Biochemist: The target is a DUF306 domain-containing protein from Trypanosomatidae, possibly just one domain of it: MEMKSLIGKYRVLSVNGRPAPAGVTVEFKPGENSGTIQMHAKVANFMNGQLKLGNRKLSGTLVSTMMLGSDDLMNIENALSQGFMDGMAYTVHDGGKLTLKSNTHTIKLVPA

The starting binder is a 120-residue nanobody: ELQLVESGGGLVQAGGSLTVSCAASGDISGVYNMGWSRQAPGKERELVAEIFSNGEANYADTVKGRFTISRDNAKNTLYLQMNSLKPEDTAMYYCAAARFTSRGIRRIHWGQGTQVTVSG

A model of the two together, with the target as the first chain:
Amino acid sequence: MEMKSLIGKYRVLSVNGRPAPAGVTVEFKPGENSGTIQMHAKVANFMNGQLKLGNRKLSGTLVSTMMLGSDDLMNIENALSQGFMDGMAYTVHDGGKLTLKSNTHTIKLVPA
Amino acid sequence: ELQLVESGGGLVQAGGSLTVSCAASGDISGVYNMGWSRQAPGKERELVAEIFSNGEANYADTVKGRFTISRDNAKNTLYLQMNSLKPEDTAMYYCAAARFTSRGIRRIHWGQGTQVTVSG
């Protein structure tokens, strides 16, 4: 049930209140195994990972292409990789809006 | 400590071929991606080709069909075969290896580079 509310494509609005550059997206799809979700992000790089869903957190490691981007884009990539490795809390709001929260970052997303 | 040493660069005529190599030594644990980037004078460094630990490879559009990346895991050596070379391929070619720290920070380790010059 909670997984279904996460499935979809999102545009990143902000990280820690800092507006994200245009075109930054995160997509969640059902994972290959029970209790997993597939994540694909487009930032400066393409980033992918299988995430475990549990205790209202998403966790897992990502892999990424090696393109160089602006500091803002690199900071967003680090927020995603660190947050999912540590465990990313998620909250789904009215209208399908999504907040991802780690120990160090709060990421706000809207349906794309 | 991870070290990357490139070799095989040189001067080659347009239309020619060249292979550059990158020997990786030291701690390679956790490396999930290796690749080649290049930097021409007055330009920013750009990704040319990369190969993930599962064998999947990606190429820049400007080199697709002409360049091939490969990896010899027994020797921890990365190769870039460059065919049908053009003057615009002239650049310093850098080997790169990527891994995440235990805290999820991506680190890219760079070699010193090897010069490829395409004349004519």

Where do they meet?

Structural biologist: At a target loop running from Leu62 to Leu68 and a neighboring helical stretch bearing Glu77, Ser81, Gln82 and Met85. The binder's CDR1, CDR2 and framework Leu47 meet the loop, while CDR3 reaches both loop and helix. Numbering is sequential along each chain, with no antibody scheme. All structures and binding outcomes here are computed predictions, not assay measurements.

Biochemist: The starting binder is our parent sequence until something beats it. Is Y32I an upgrade or a downgrade?

Structural biologist: A large predicted downgrade. In CDR1, Tyr32 rests against target Val63 and Ser64. With isoleucine, the binder has no reliable placement, perhaps because a short, branched side chain cannot cover the loop as the ring does.

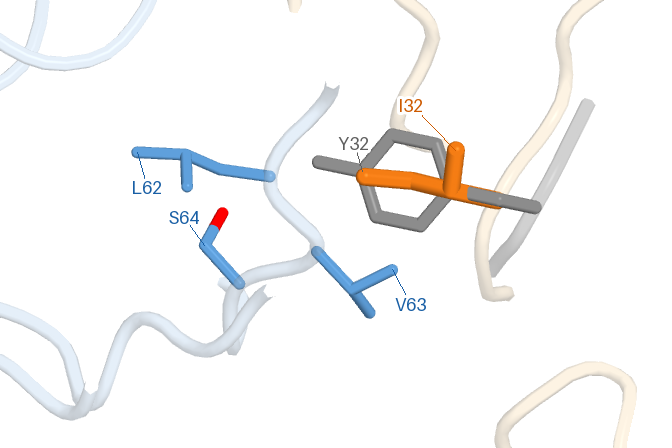
Y32I, with the old side chain in gray, the new one in orange and target Leu62, Val63 and Ser64 in blue. In every panel, a dashed line is a polar contact in that particular model; only those that persist from model to model count as bonds in the text.

Biochemist: Does G35F+E50T retain less affinity than the parent sequence?

Structural biologist: Yes, far less is predicted. Gly35 in CDR1 grazes target Met66, while Glu50 in CDR2 lies against target Thr65 and hydrogen-bonds to the Met66 backbone. The variant's pose is uncertain. Phenylalanine might crowd the methionine or threonine might fall short of the backbone, but the effects cannot be separated.

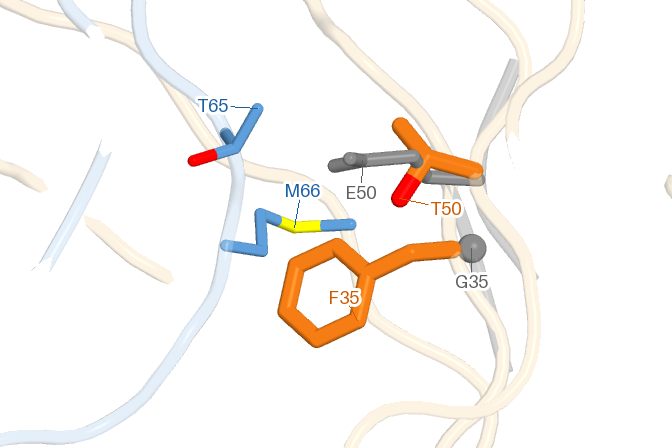
G35F+E50T laid onto the parent's pose, beside target Thr65 and Met66.

Biochemist: Up, down or flat: binding after N33W?

Structural biologist: Sharply down in the prediction. Asn33 in CDR1 hydrogen-bonds to the backbone of target Ser64 and touches target Met66. No dependable complex emerges with tryptophan, which may be too bulky so close to the loop.

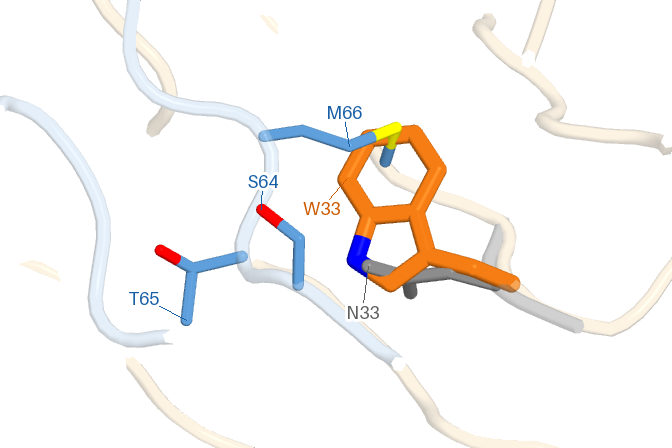
N33W laid onto the parent's pose, beside target Ser64, Thr65 and Met66.

Biochemist: Would you expect Y32L+E50D to help the binder engage?

Structural biologist: No, I expect it to hinder engagement badly. Leucine removes the ring facing target Val63 and Ser64, and aspartate keeps the charge but shortens the reach toward target Met66. Either could matter, and the new contacts are too uncertain to read.

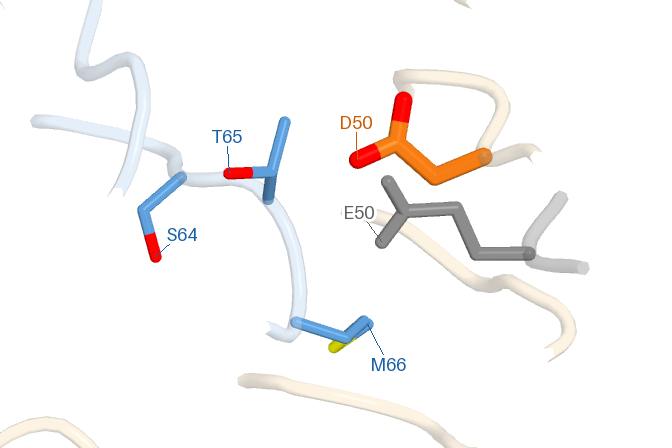
The E50D edit beside target Ser64, Thr65 and Met66.

Biochemist: Is F52T+G104S an upgrade or a downgrade?

Structural biologist: A steep predicted downgrade. Phe52 in CDR2 covers target Ser64 and Thr65, and the backbone of Gly104 in CDR3 hydrogen-bonds to target Ser81. Threonine offers less packing surface, and serine may resist a bend that glycine allows. With two edits and no trustworthy pose, both remain conjectures.

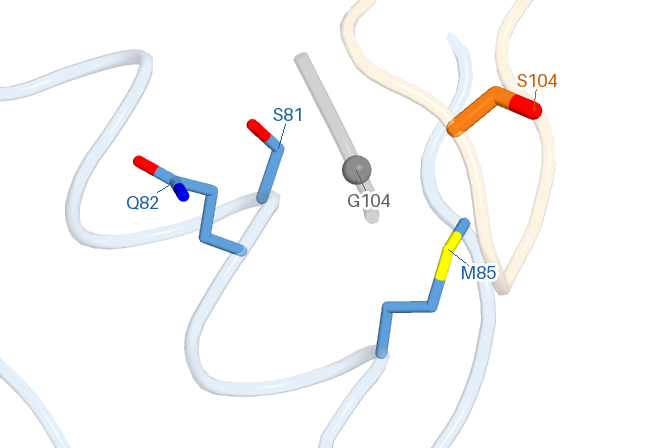
G104S laid onto the parent's pose, beside target Ser81, Gln82 and Met85.

Biochemist: Does T101Y retain less affinity?

Structural biologist: Yes, it is predicted to retain less. Thr101 in CDR3 only brushes target Met85, yet the tyrosine variant cannot be placed with confidence. That faint contact does not explain the loss.

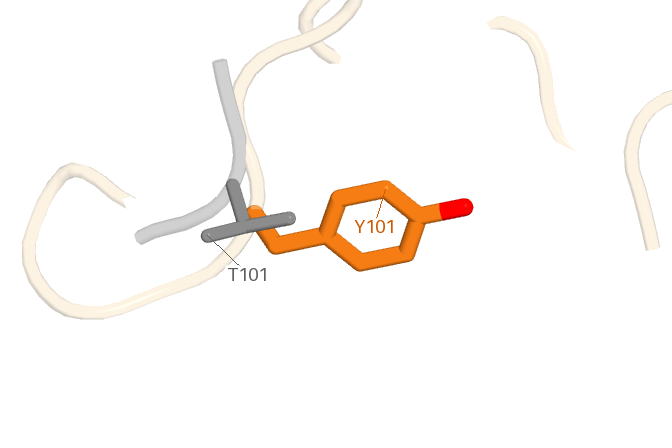
T101Y, with no target residue near enough to be drawn.

Biochemist: Up, down or flat after E50V?

Structural biologist: Predicted binding goes far down. Valine's side chain cannot make the hydrogen bond that binder Glu50 forms with the target's Met66 backbone. The pose is again unsettled, as it is in the threonine and aspartate variants, suggesting that both length and polarity count here.

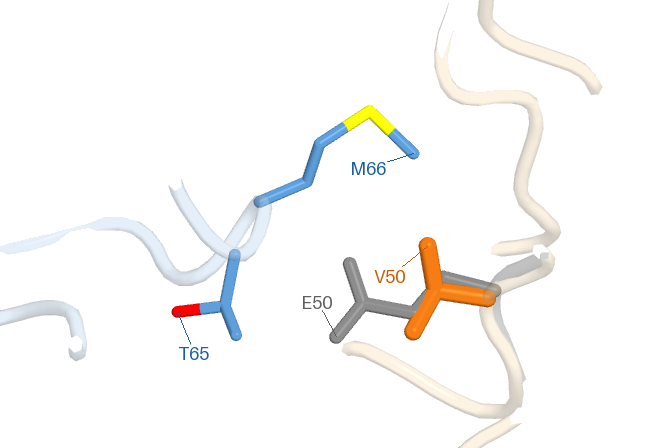
E50V laid onto the parent's pose, beside target Thr65 and Met66.

Biochemist: Would you expect Y32V to help?

Structural biologist: No, it is predicted to hinder binding severely, leaving no clear pose. Like isoleucine and leucine, valine is hydrophobic but lacks tyrosine's flat ring and hydroxyl. Hydrophobicity alone seems insufficient against target Val63 and Ser64.

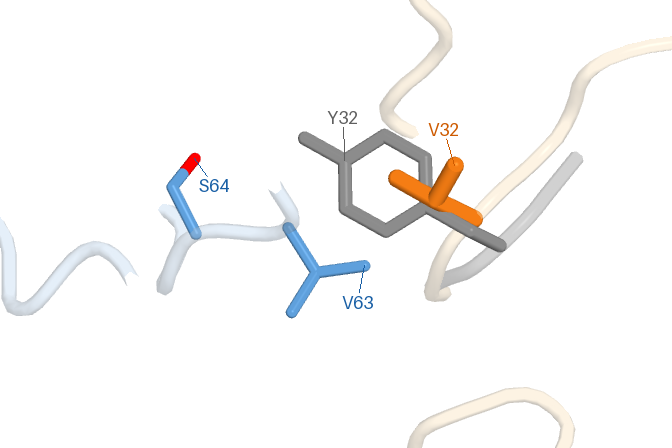
Y32V beside target Val63 and Ser64.

Biochemist: Is N33L an upgrade or a downgrade?

Structural biologist: A large downgrade, as modelled. Leucine resembles asparagine in shape but is bulkier and lacks the amide that bonds to the target's Ser64 backbone. It may fit poorly there, though no reliable pose shows how.

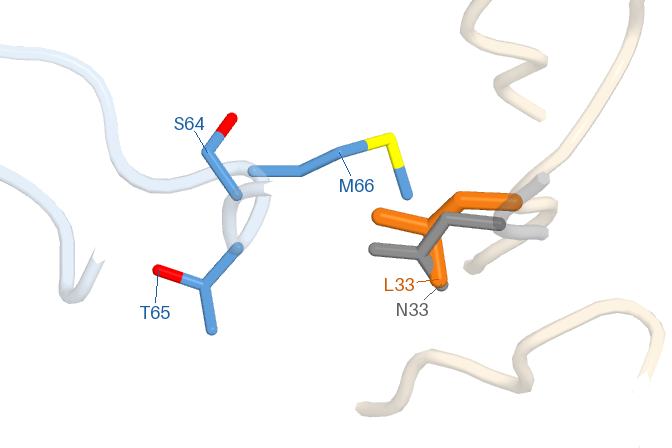
N33L beside target Ser64, Thr65 and Met66.

Biochemist: Does R106K retain less affinity than the parent sequence?

Structural biologist: No, it is predicted to hold more, and it becomes the parent sequence. Like arginine, this CDR3 lysine forms a salt bridge with target Glu77 and hydrogen-bonds to target Ser64 and the Thr65 backbone. Elsewhere, binder Phe52 gains contact with target Val63, and the backbone of binder Arg103 bonds to target Gln82. The smaller charged tip may sit more easily between loop and helix.

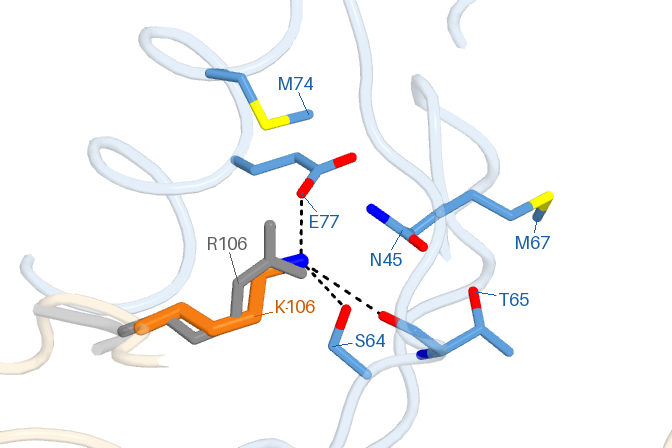
R106K among target Asn45, Ser64, Thr65, Met67, Met74 and Glu77.

Biochemist: From that new parent, is binding up, down or flat after F100M?

Structural biologist: Down, by prediction. Phe100 in CDR3 touches target Leu62 and Ser81, whereas methionine keeps only Ser81. Binder Tyr32 gains a hydrogen bond to target Ser64, but the contacts added in the previous round disappear. A ring probably spans loop and helix better than a flexible chain.

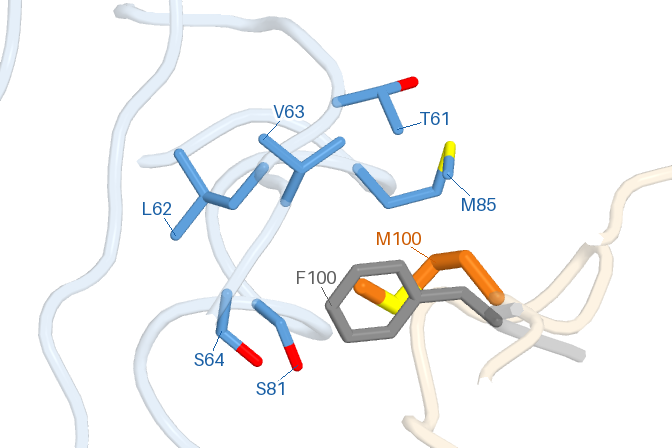
F100M near target Leu62, Ser81 and Met85.

Biochemist: Would you expect N33L to help with R106K in place?

Structural biologist: No, I expect it to hinder engagement, though this time there is a readable pose. Leucine lies against target Thr65 and Met66 and gives up the bond to the Ser64 backbone. Binder Tyr32 now bonds to that backbone and binder Trp110 reaches target Leu68, but binder Phe52 loses its packing against target Ser64 and Thr65. Leucine may be crowding it away.

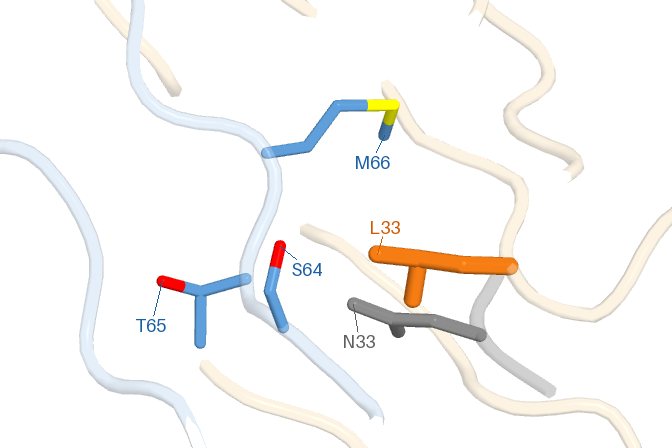
N33L in the R106K background, beside target Ser64, Thr65 and Met66.

Biochemist: Is F100L+R103K an upgrade or a downgrade?

Structural biologist: A major predicted downgrade, with no credible placement. Leucine removes the ring between target Leu62 and Ser81. Binder Arg103 bonds to target Gln82 through its backbone, which lysine could also do. I therefore suspect the lost ring, but this round does not isolate it.

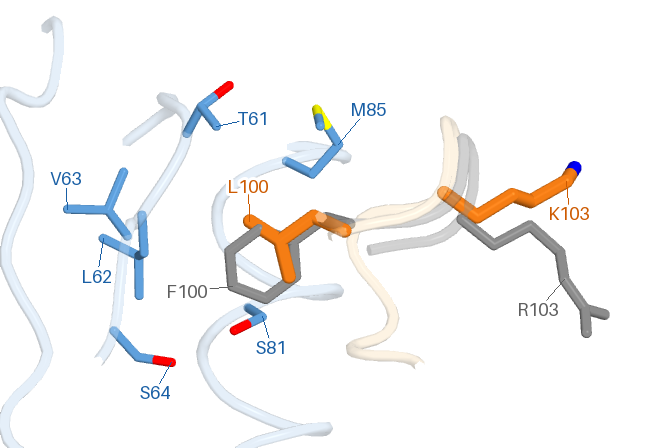
F100L+R103K with target Leu62, Ser81 and Met85.

Biochemist: Does F100Y retain less affinity?

Structural biologist: No, its predicted affinity is higher, and F100Y joins R106K in the parent sequence. Tyrosine keeps the packing against target Leu62 and Ser81, although binder Arg103 loses its bond to target Gln82. The hydroxyl may suit this partly polar patch, but no new contact explains the gain.

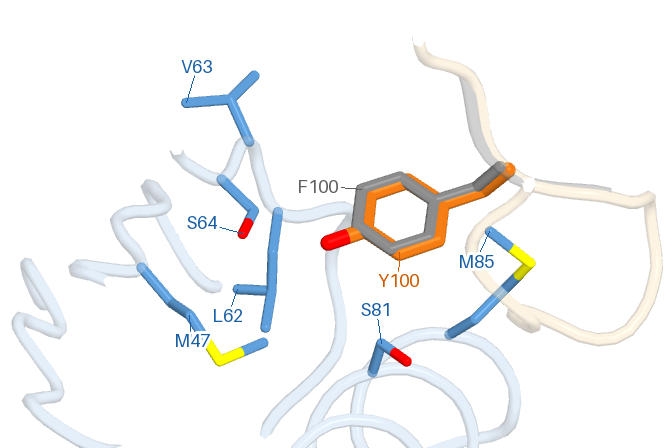
F100Y near target Met47, Leu62, Ser81 and Met85.

Biochemist: Up, down or flat after N33V+T101D?

Structural biologist: Up in the prediction, so both edits are carried forward. Binder Val33 still touches target Met66 and drops the bond to the Ser64 backbone, which binder Tyr32 now supplies. Binder Asp101, like threonine, only skims target Met85. Relative to the parent, binder Leu47 gains contact with target Met67, and binder Arg103 regains its bond to target Gln82. Compact valine may fit where leucine and tryptophan seem too large, but neither edit can take the credit alone.

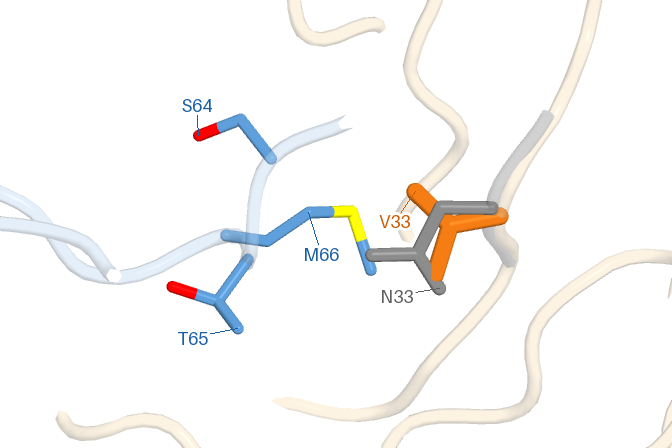
The N33V edit beside target Ser64, Thr65 and Met66.

Biochemist: Would you expect E50A to help this parent engage?

Structural biologist: No, a large loss is predicted, and the pose becomes unreliable. Alanine removes most of the side chain that meets target Thr65 and bonds to the Met66 backbone. Every replacement of binder Glu50 points to the same likely need for a long, polar side chain.

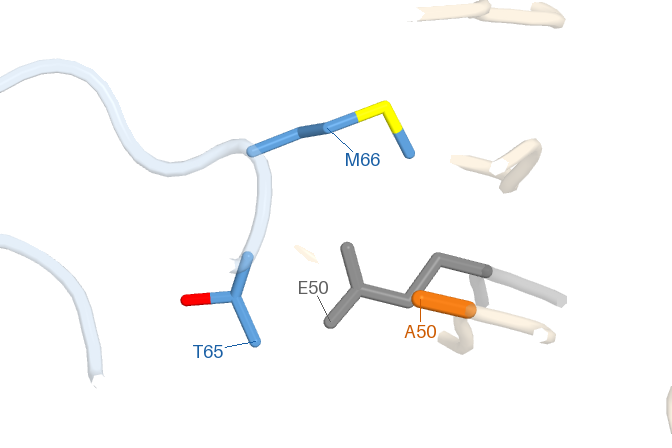
E50A beside target Thr65 and Met66.

Biochemist: Is S102V an upgrade or a downgrade?

Structural biologist: Neither; it is a predicted sideways move, and the parent sequence stays. Serine and valine at this CDR3 position both make only glancing contact with target Met85, so there is probably little to gain or lose.

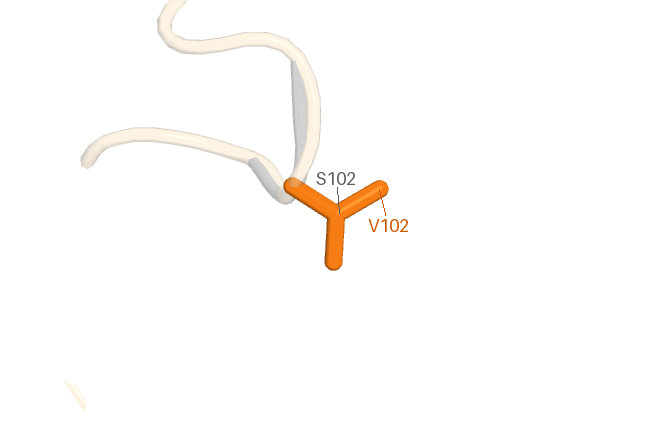
S102V, with no target residue close enough to appear.

Biochemist: Does D101Y retain less affinity than the parent sequence?

Structural biologist: Yes, much less, as computed. Aspartate brushes target Met85, while tyrosine finds no steady partner. Binder Tyr32 adds a hydrogen bond to target Ser64, and binder Arg103 loses its bond to target Gln82. F100Y loses that bond too and still improves, so the contacts do not explain this drop. Since T101Y also fares poorly, a bulky ring here may disturb the shape of CDR3.

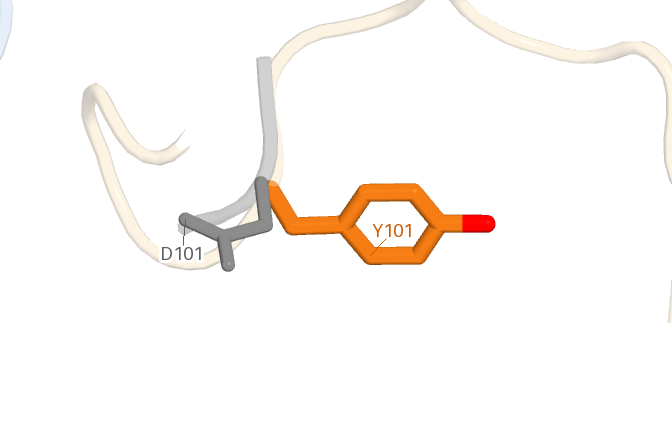
D101Y, with no target residue within drawing range.

Biochemist: Up, down or flat after Y100M?

Structural biologist: Predicted binding is down. Methionine keeps contact with target Ser81 but loses target Leu62, and binder Arg103 lets go of target Gln82. This echoes F100M and suggests that bridging loop and helix takes an aromatic ring.

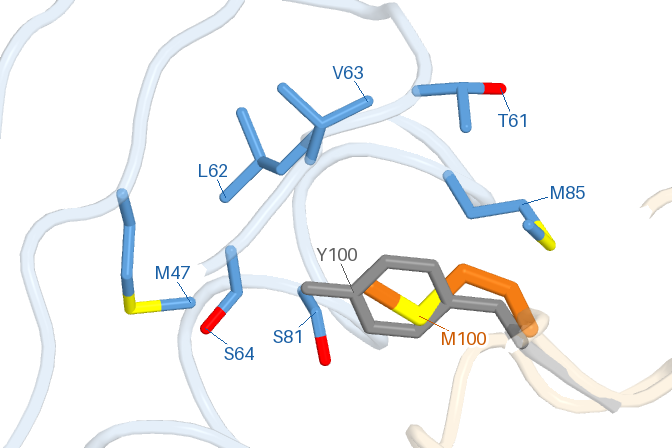
Y100M near target Met47, Leu62, Ser81 and Met85.

Biochemist: Which design ranks best overall?

Structural biologist: The one carrying N33V+F100Y+T101D+R106K, which is predicted to bind far better than the start and has a confidently modelled interface. Its sequence is: ELQLVESGGGLVQAGGSLTVSCAASGDISGVYVMGWSRQAPGKERELVAEIFSNGEANYADTVKGRFTISRDNAKNTLYLQMNSLKPEDTAMYYCAAARYDSRGIKRIHWGQGTQVTVSG

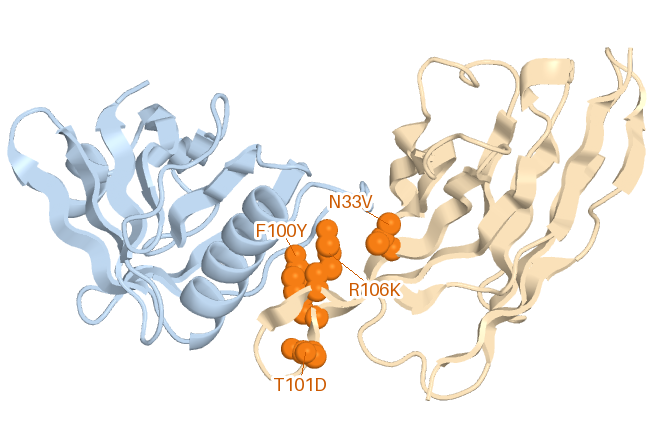
The final complex, with the target in pale blue, the binder in pale orange and side chains that differ from the start as orange spheres.

Biochemist: So what does this target want from a binder?

Structural biologist: Along the target loop, the predictions favor close packing combined with hydrogen bonds to its backbone. That means aromatic rings at binder Tyr32 and probably Phe52, and the long, polar reach of binder Glu50. Binder Val33, Leu47, Ala96, Ala98 and Ile108 give target Met66 a hydrophobic surround.

Toward the helix, they favor a ring at binder position 100, tyrosine over phenylalanine, spanning target Leu62 and Ser81. At binder position 106 they prefer lysine to arginine for linking target Glu77 with the loop. The backbones of binder Arg103 and Gly104 bond to the helix, and binder Ile105 rests on target Gln82. Valine at binder position 33 and aspartate at 101 are supported only as a pair, while position 102 accepts serine or valine.

In the binder, the predictions argue against aliphatic replacements at 32 or 100, shorter side chains at 50, leucine or tryptophan at 33, and tyrosine at 101, even though that position hardly meets the target.